The target is the thiamin biosynthesis protein from Campylobacter.

Target sequence: MINISVNSNIVSVKENTNLRYWLEQNGYKMDFIAVEIGGEIVKKQDWDSFLLRDGLSIEIVEFVGGG

Starting minibinder sequence: MEELKEVLEKLKRLYEEGRKDEILRSAANFLISLISEVSGVPIRPAKPNYRAASARTALLYALDLMEEKGIEISEEEKEQFREMLEIFEELIAQ

This is the structural model for those sequences.
Amino acid sequence: MINISVNSNIVSVKENTNLRYWLEQNGYKMDFIAVEIGGEIVKKQDWDSFLLRDGLSIEIVEFVGGG
Amino acid sequence: MEELKEVLEKLKRLYEEGRKDEILRSAANFLISLISEVSGVPIRPAKPNYRAASARTALLYALDLMEEKGIEISEEEKEQFREMLEIFEELIAQ
């Protein structure tokens, strides 16, 4: 298990969990979020290959579609 | 983008007045509108108020989206976005 920060909350995740898998397991809508790690946006095309590491700080901004 | 200059001037005034919640609300409204326009998808914030870190992320996302869409922004607009980002980073540091 590793610890990451998501929106300033500490979360424990399994080592080598990929970002897309984690987002799906936590119920995020893949077309309606922005994900920032380390001051940079991680684009959707990179989520499948991005492995979560101990100590990452992740900011997730959710949007609501269908205005 | 005329709205960007007006919003930035408002955020600077609010910052000088110490009105943090109004800064984040105004910034969120502008950024959500910008993202919606650039993406072509009508969106709203999931929460009524953003944290300063969330506003920073939304700004970075909007810039990244404009680059992806090939939307050019002027050097003046780039500087205005940098100034907005600096306001958010200063709020985060508090």

All structures and outcomes here are computed predictions, and none has been confirmed by experiment.

What happens when the starting binder takes the substitutions T57K and L60W?

Result: Predicted affinity is much lower. The binder's Thr57 fits against target Ala34, Glu36, Glu59 and Val61 and hydrogen bonds to Glu36, while its Leu60 rests on target Glu36 and Ile41. With lysine and tryptophan there, the binder cannot be placed reliably, perhaps because the larger side chains do not fit. The starting design remains the reference, the best design so far and the base for the next substitutions.

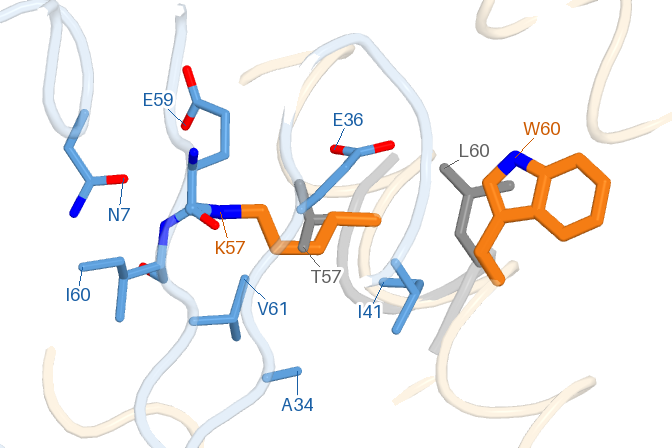
Binder substitutions T57K and L60W near target Ala34, Glu36, Ile41, Glu59 and Val61, with old side chains in gray, new ones in orange and target residues in blue. Throughout, dashed lines are the polar contacts of just the one model drawn; the text counts only contacts that most of the models share.

How does the binder fare with P45I and D64S?

Result: The modelled interface improves. Pro45, in the binder's strand, only grazes the target, whereas isoleucine packs against target Val61 and Phe63. A branched, hydrophobic residue plausibly suits both the strand and that surface. Binder position 64 trades a salt bridge to target Lys43 for contact with Ile41, and binder Ile32 loses touch with target Phe63. Both substitutions enter the reference, their separate contributions unknown.

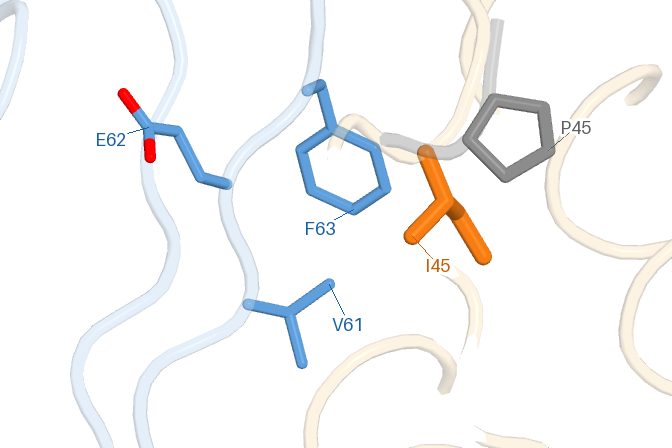
P45I on the binder, beside target Val61, Glu62 and Phe63.

Do L60N and E68V help or hurt?

Result: The pair is expected to hurt. Binder Asn60 still touches target Ile41 and replaces leucine's packing on target Glu36 with a hydrogen bond, but binder Ser54 loses its hydrogen bond to target Glu59. Binder position 68 has no steady contact before or after. The new polar bond may not repay what is lost, and the reference stands.

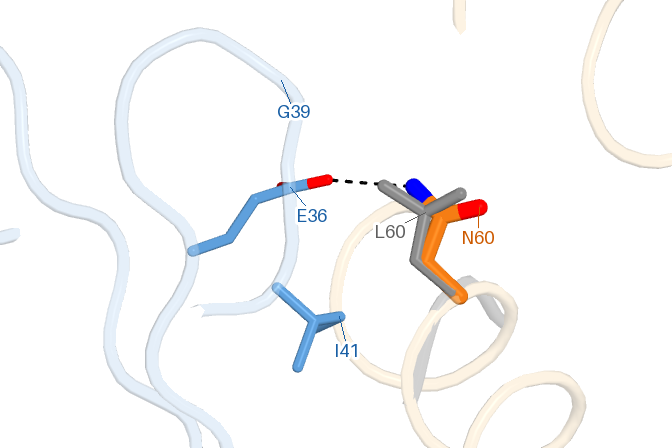
L60N on the binder, with target Glu36, Gly39 and Ile41.

What do R44H and I45L do to the binder's strand?

Result: Predicted affinity is about the same. Binder His44 keeps the backbone hydrogen bond to target Val64, which needs no particular side chain, and adds packing there. Binder Leu45 holds on to target Phe63 but lets go of Val61. Despite some added contacts elsewhere, gains and losses seem to cancel, and neither substitution is kept.

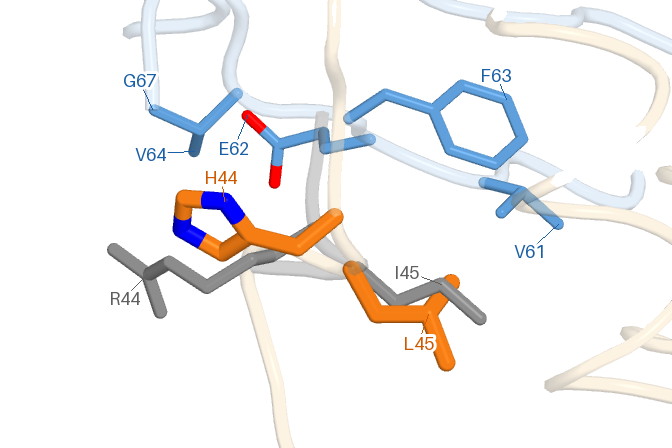
R44H and I45L on the binder, alongside target Val61, Glu62, Phe63 and Val64.

What is the effect of E3G together with I43V?

Result: Predicted affinity is higher. The smaller Val43 preserves the binder's contacts with target Phe63 and Val64 and adds Phe32. Binder Ser54 regains a backbone hydrogen bond to target Glu59, and binder Tyr61 reaches target Ile33. This suggests a snugger fit, although E3G, which makes no steady target contact, could also contribute. This design becomes the reference.

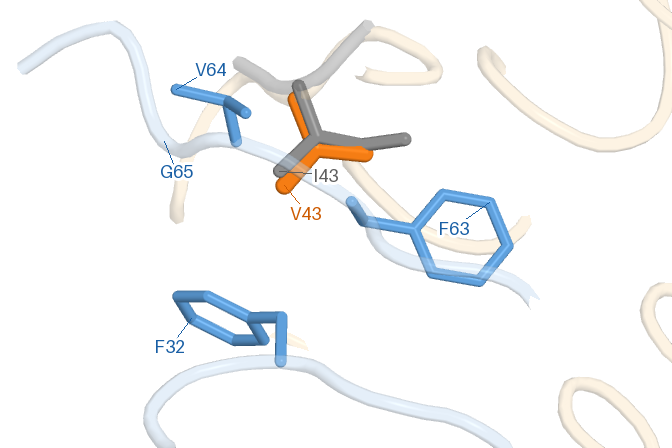
I43V on the binder, near target Phe32, Phe63, Val64 and Gly65.

How does the interface respond to S54K and L60S?

Result: The modelled interface deteriorates sharply. Binder Ser54 hydrogen bonds to target Glu59 through both backbone and side chain. Lysine, despite its complementary charge, gives up those bonds and lies against target Val61. Binder Ser60 gains a hydrogen bond to target Glu36 and still touches Ile41, but offers less hydrophobic surface than leucine. Both substitutions are dropped.

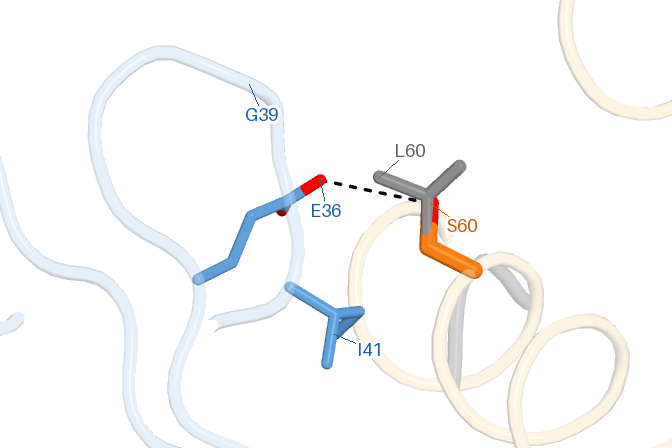
L60S on the binder, next to target Glu36, Gly39 and Ile41.

Where do I35A and Y61F leave the design?

Result: Predicted affinity is lower. Without its hydroxyl, binder residue 61 keeps target Ala34 and Phe63 but loses Ile33 and Ile41. Binder Ala35 still meets target Phe63, though with a much smaller side chain. Thinner packing over this hydrophobic patch is a likely cause, and the reference is unchanged.

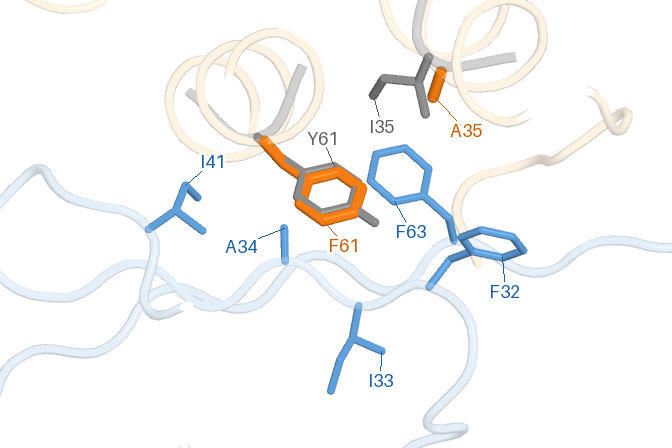
Y61F and I35A on the binder, with target Phe32, Ile33, Ala34, Ile41 and Phe63.

What comes of pairing A46K with L60A?

Result: This pair is expected to hurt a great deal. Binder Lys46 retains the backbone hydrogen bond to target Glu62, adding a salt bridge to it and packing on Val64. However, binder Ala60 no longer reaches target Glu36, and binder Val43 slips off target Val64. The salt bridge may be worth less than the lost packing, and the design is set aside.

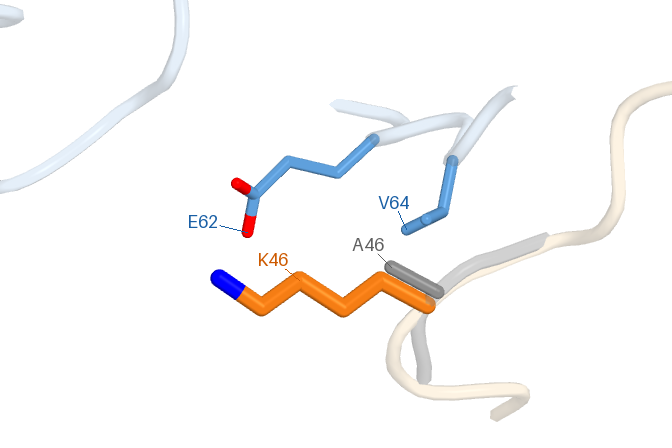
A46K on the binder, beside target Glu62 and Val64.

What if the binder's loops carry P42L and R51Y?

Result: Predicted affinity is far lower. Binder Pro42 makes a backbone hydrogen bond to target Gly66, while binder Arg51 lies against target Asn7, hydrogen bonds to Ser8 and forms a salt bridge with Glu59. Both replacements merely brush the target, and binder Ser54 also loses its bonds to Glu59. Polar anchors in separate parts of the interface appear to give way together, so the reference stays.

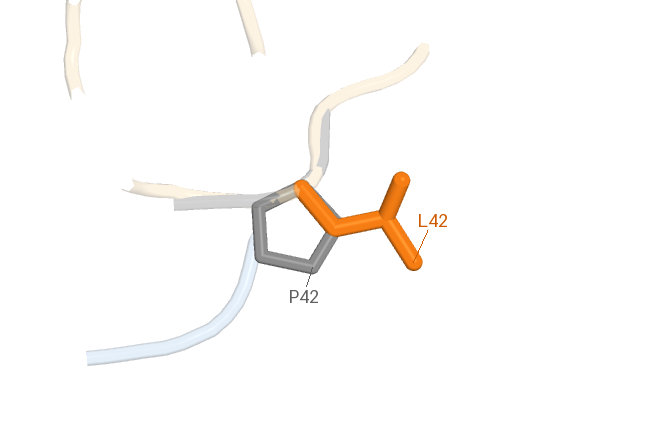
P42L on the binder, with no target residue close enough to be drawn.

How do S39Y and S54G change the picture?

Result: The modelled interface deteriorates badly. Binder Gly54 keeps the backbone hydrogen bond to target Glu59 but has no hydroxyl to add to it. Binder Tyr39 loses serine's contact with target Phe32, and binder Val41 and Val43 come away from that ring too. Either loss could matter, and neither substitution is carried forward.

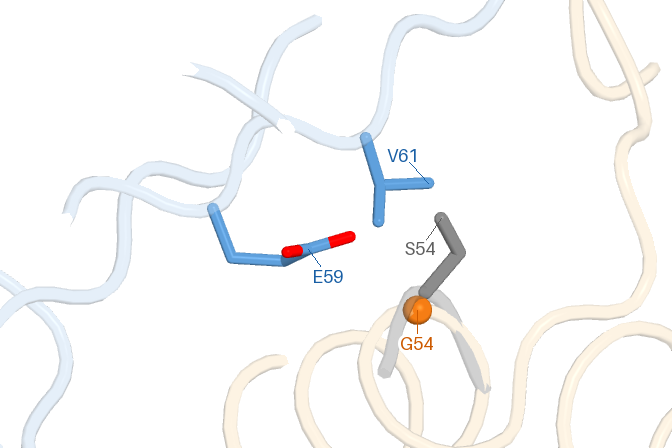
S54G on the binder, near target Glu59 and Val61.

What does R51E do in combination with Y61F?

Result: Predicted affinity is much lower. Binder Glu51 holds none of arginine's contacts, and its negative charge is presumably unwelcome near target Glu59. Binder Phe61 still packs on target Ala34, Ile41 and Phe63, exchanging Ile33 for Phe32. The earlier Y61F design suffers less, which points toward the charge reversal without isolating it. The reference holds.

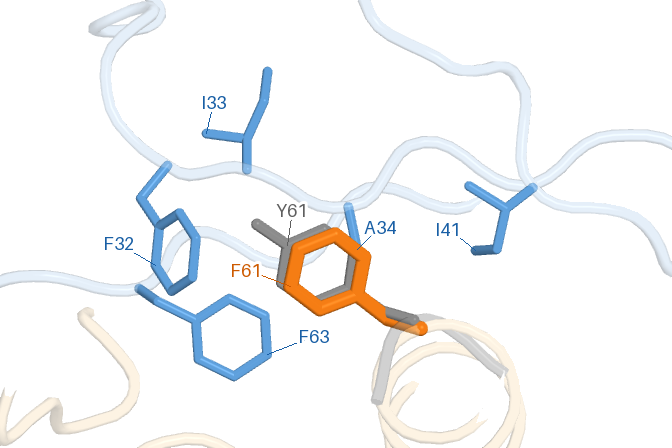
Y61F on the binder, among target Phe32, Ile33, Ala34, Ile41 and Phe63.

How does a design with S54W and T57M compare?

Result: These substitutions are expected to hurt severely. The binder's small Ser54 and Thr57 hydrogen bond to target Glu59 and Glu36, respectively. With both hydroxyls replaced by bulkier groups, no dependable arrangement of the complex emerges. Crowding and lost hydrogen bonds are reasonable guesses, and the pair is discarded.

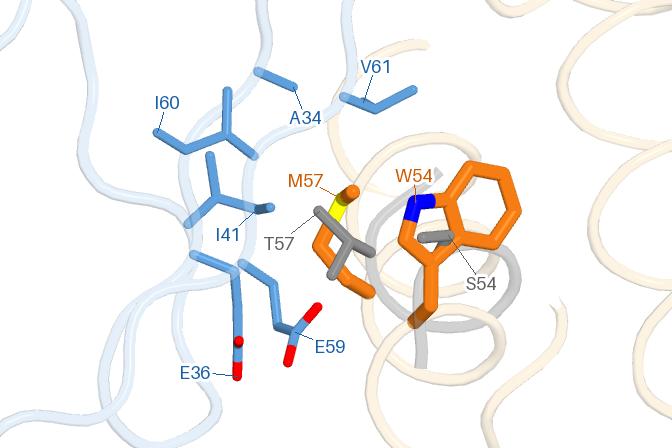
T57M and S54W on the binder, with target Ala34, Glu36, Glu59 and Val61.

What follows from A46Y and Y61R?

Result: The modelled interface deteriorates greatly. Binder Tyr61 spans target Ile33, Ala34, Ile41 and Phe63, but arginine keeps only Ala34, probably because a charged, flexible chain covers this patch poorly. Binder Tyr46 adds contact with target Val64, while binder Val41 and Val43 lose target Phe32. The reference is retained.

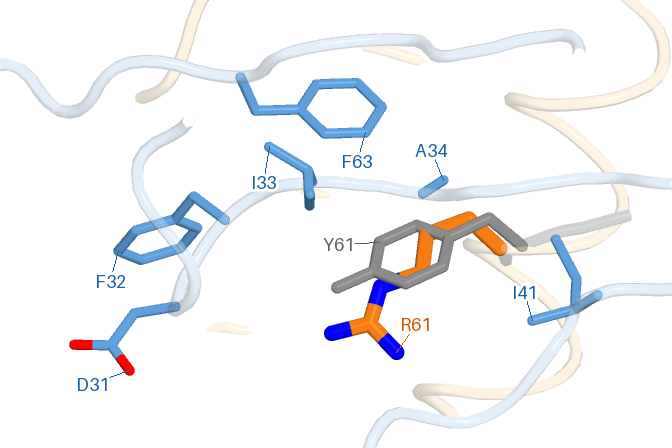
Y61R on the binder, near target Ile33, Ala34, Ile41 and Phe63.

Which way do A53S and Y61L move the prediction?

Result: Predicted affinity is far lower. Binder Ser53 adds a hydrogen bond to target Glu59, but neighbouring Ser54 loses its backbone bond to the same residue. Binder Leu61 picks up target Phe32 while giving up Ile33 and Ile41, suggesting that hydrophobicity alone cannot stand in for tyrosine's shape. Neither substitution is adopted.

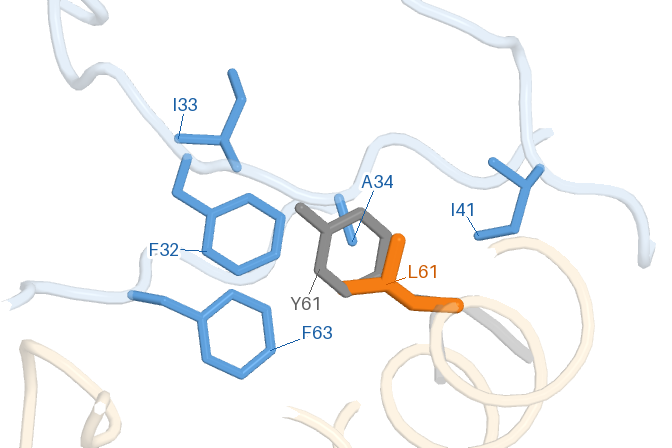
Y61L on the binder, beside target Phe32, Ile33, Ala34, Ile41 and Phe63.

What happens with I32S and L85K?

Result: The modelled interface improves. Neither binder position has a steady target contact before or after. Elsewhere, binder Asn49 gains hydrogen bonds to the backbone of target Ile60 and Glu62 and packs against Val61, while some packing on target Phe32, Ala34 and Val64 disappears. The binder may settle differently, but the contacts do not explain how these substitutions cause that. Both join the reference.

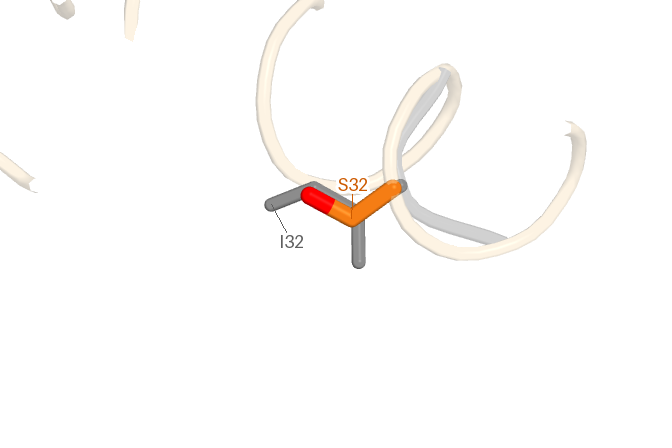
I32S on the binder, with no target residue near enough to appear.

How do V43S and S54D affect the design?

Result: They are expected to hurt considerably. Binder Asp54 puts a negative charge beside target Glu59, replacing hydrogen bonds with likely repulsion. Binder Ser43 keeps target Phe63 but loses Phe32. The bonds from binder Pro42 to target Gly66 and from binder Asn49 to target Ile60 also vanish. The reference stays as it is.

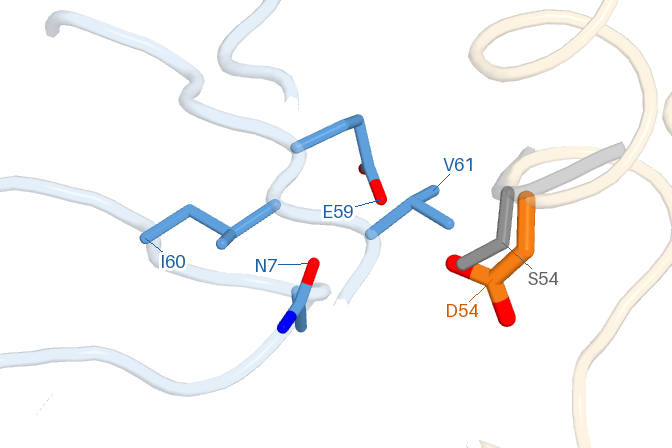
S54D on the binder, with target Asn7, Glu59, Ile60 and Val61.

What about A53G alongside S54Y?

Result: Predicted affinity is lower. Without alanine's methyl group, binder Gly53 hardly touches target Glu59, and binder Tyr54 exchanges its hydrogen bonds to that glutamate for packing on target Val61. The looser hold on Glu59 probably accounts for the decline, and the pair is not kept.

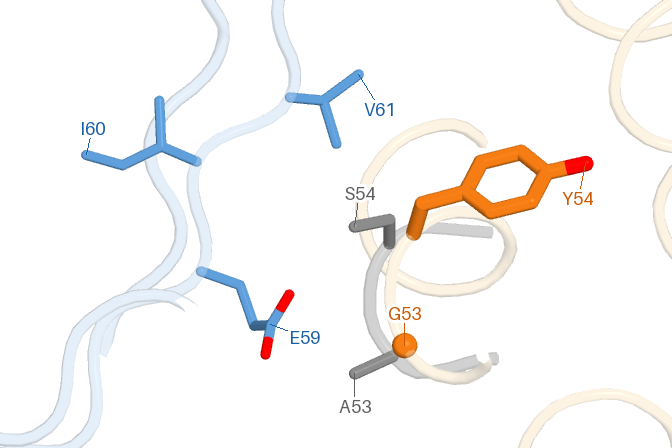
S54Y and A53G on the binder, next to target Glu59, Ile60 and Val61.

Do I35V and Y61W raise or lower predicted affinity?

Result: It is lower. Binder Trp61 extends tyrosine's contacts to target Phe32 and Ile33, and binder Val35 stays on target Phe63. Yet binder Pro42 and Asn49 lose their hydrogen bonds to target Gly66 and Ile60, respectively. The larger ring may gain local packing at the expense of alignment elsewhere. The reference is unchanged.

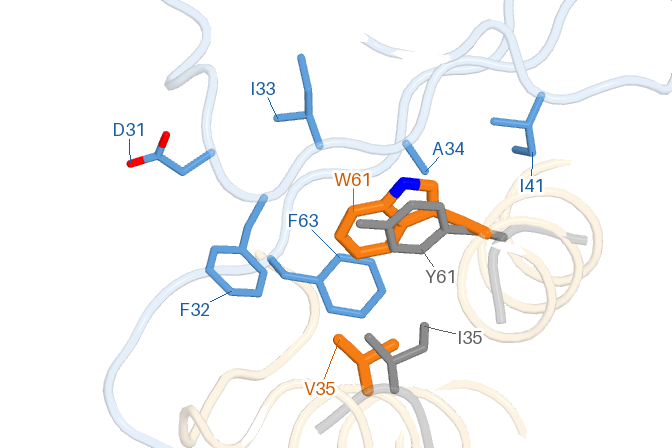
Y61W and I35V on the binder, among target Phe32, Ile33, Ala34, Ile41 and Phe63.

How does I45F fare when combined with S54Y?

Result: The modelled interface deteriorates steeply. Binder Tyr54 again forfeits the hydrogen bonds to target Glu59. Binder Phe45 touches target Val61 and Phe63 as isoleucine does, but binder Val43 loses target Phe32 and binder Asn49 loses target Ile60 and Val61. Extra bulk in the strand may compound the loss of serine, and both substitutions are left behind.

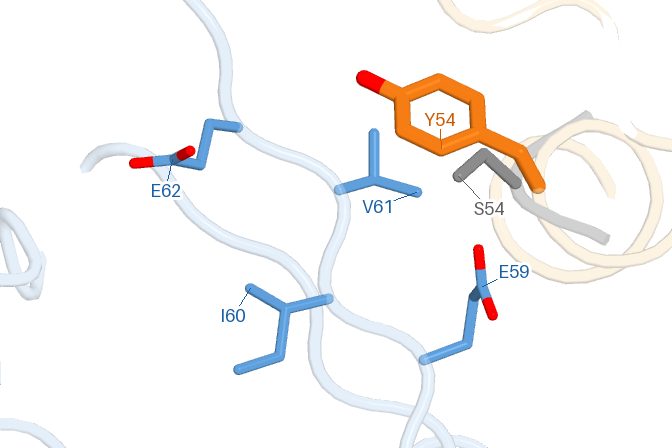
S54Y on the binder, near target Glu59, Ile60, Val61 and Glu62.

The best design overall carries E3G, I32S, I43V, P45I, D64S and L85K, and its predicted affinity is much higher than that of the starting binder.

Final sequence: MEGLKEVLEKLKRLYEEGRKDEILRSAANFLSSLISEVSGVPVRIAKPNYRAASARTALLYALSLMEEKGIEISEEEKEQFREMKEIFEELIAQ

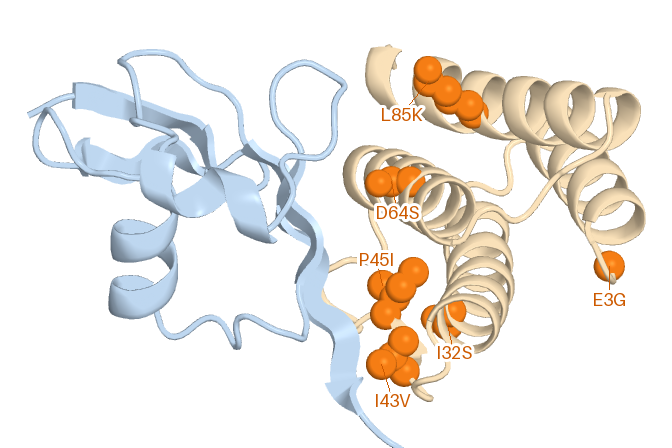
The whole final complex, with the target in pale blue, the binder in pale orange and side chains that differ from the start as orange spheres.

Because the substitutions come in pairs, preferences at single positions are inferences. The predictions favor a binder strand that pairs with the target's backbone, with binder Pro42, Arg44 and Ala46 bonding to target Gly66, Val64 and Glu62. Compact, branched hydrophobic residues suit this strand: Val43 and Ile45 together cover target Phe32, Val61 and Phe63. Binder position 44 appears more tolerant, and Asn49 in the following loop adds hydrogen bonds to the target's backbone.

Around target Glu59 and Glu36, the predictions favor small hydroxyl side chains flanked by positive charge. The binder's Ser54 and Thr57 supply hydrogen bonds, and its Arg51 and Arg56 supply salt bridges. Farther along the helix, binder Leu60 and Tyr61 cover target Ile41, with the tyrosine also reaching Ala34 and joining binder Ile35 on target Phe63. In the final model, binder Glu68 pairs with target Lys43.

The predictions disfavor acidic residues at binder positions 51 and 54, bulky ones at 54 and 57, and every design that replaces Ser54, Leu60 or Tyr61. They favor keeping this arrangement intact over adding a salt bridge, a hydrogen bond or a larger ring at the cost of existing contacts.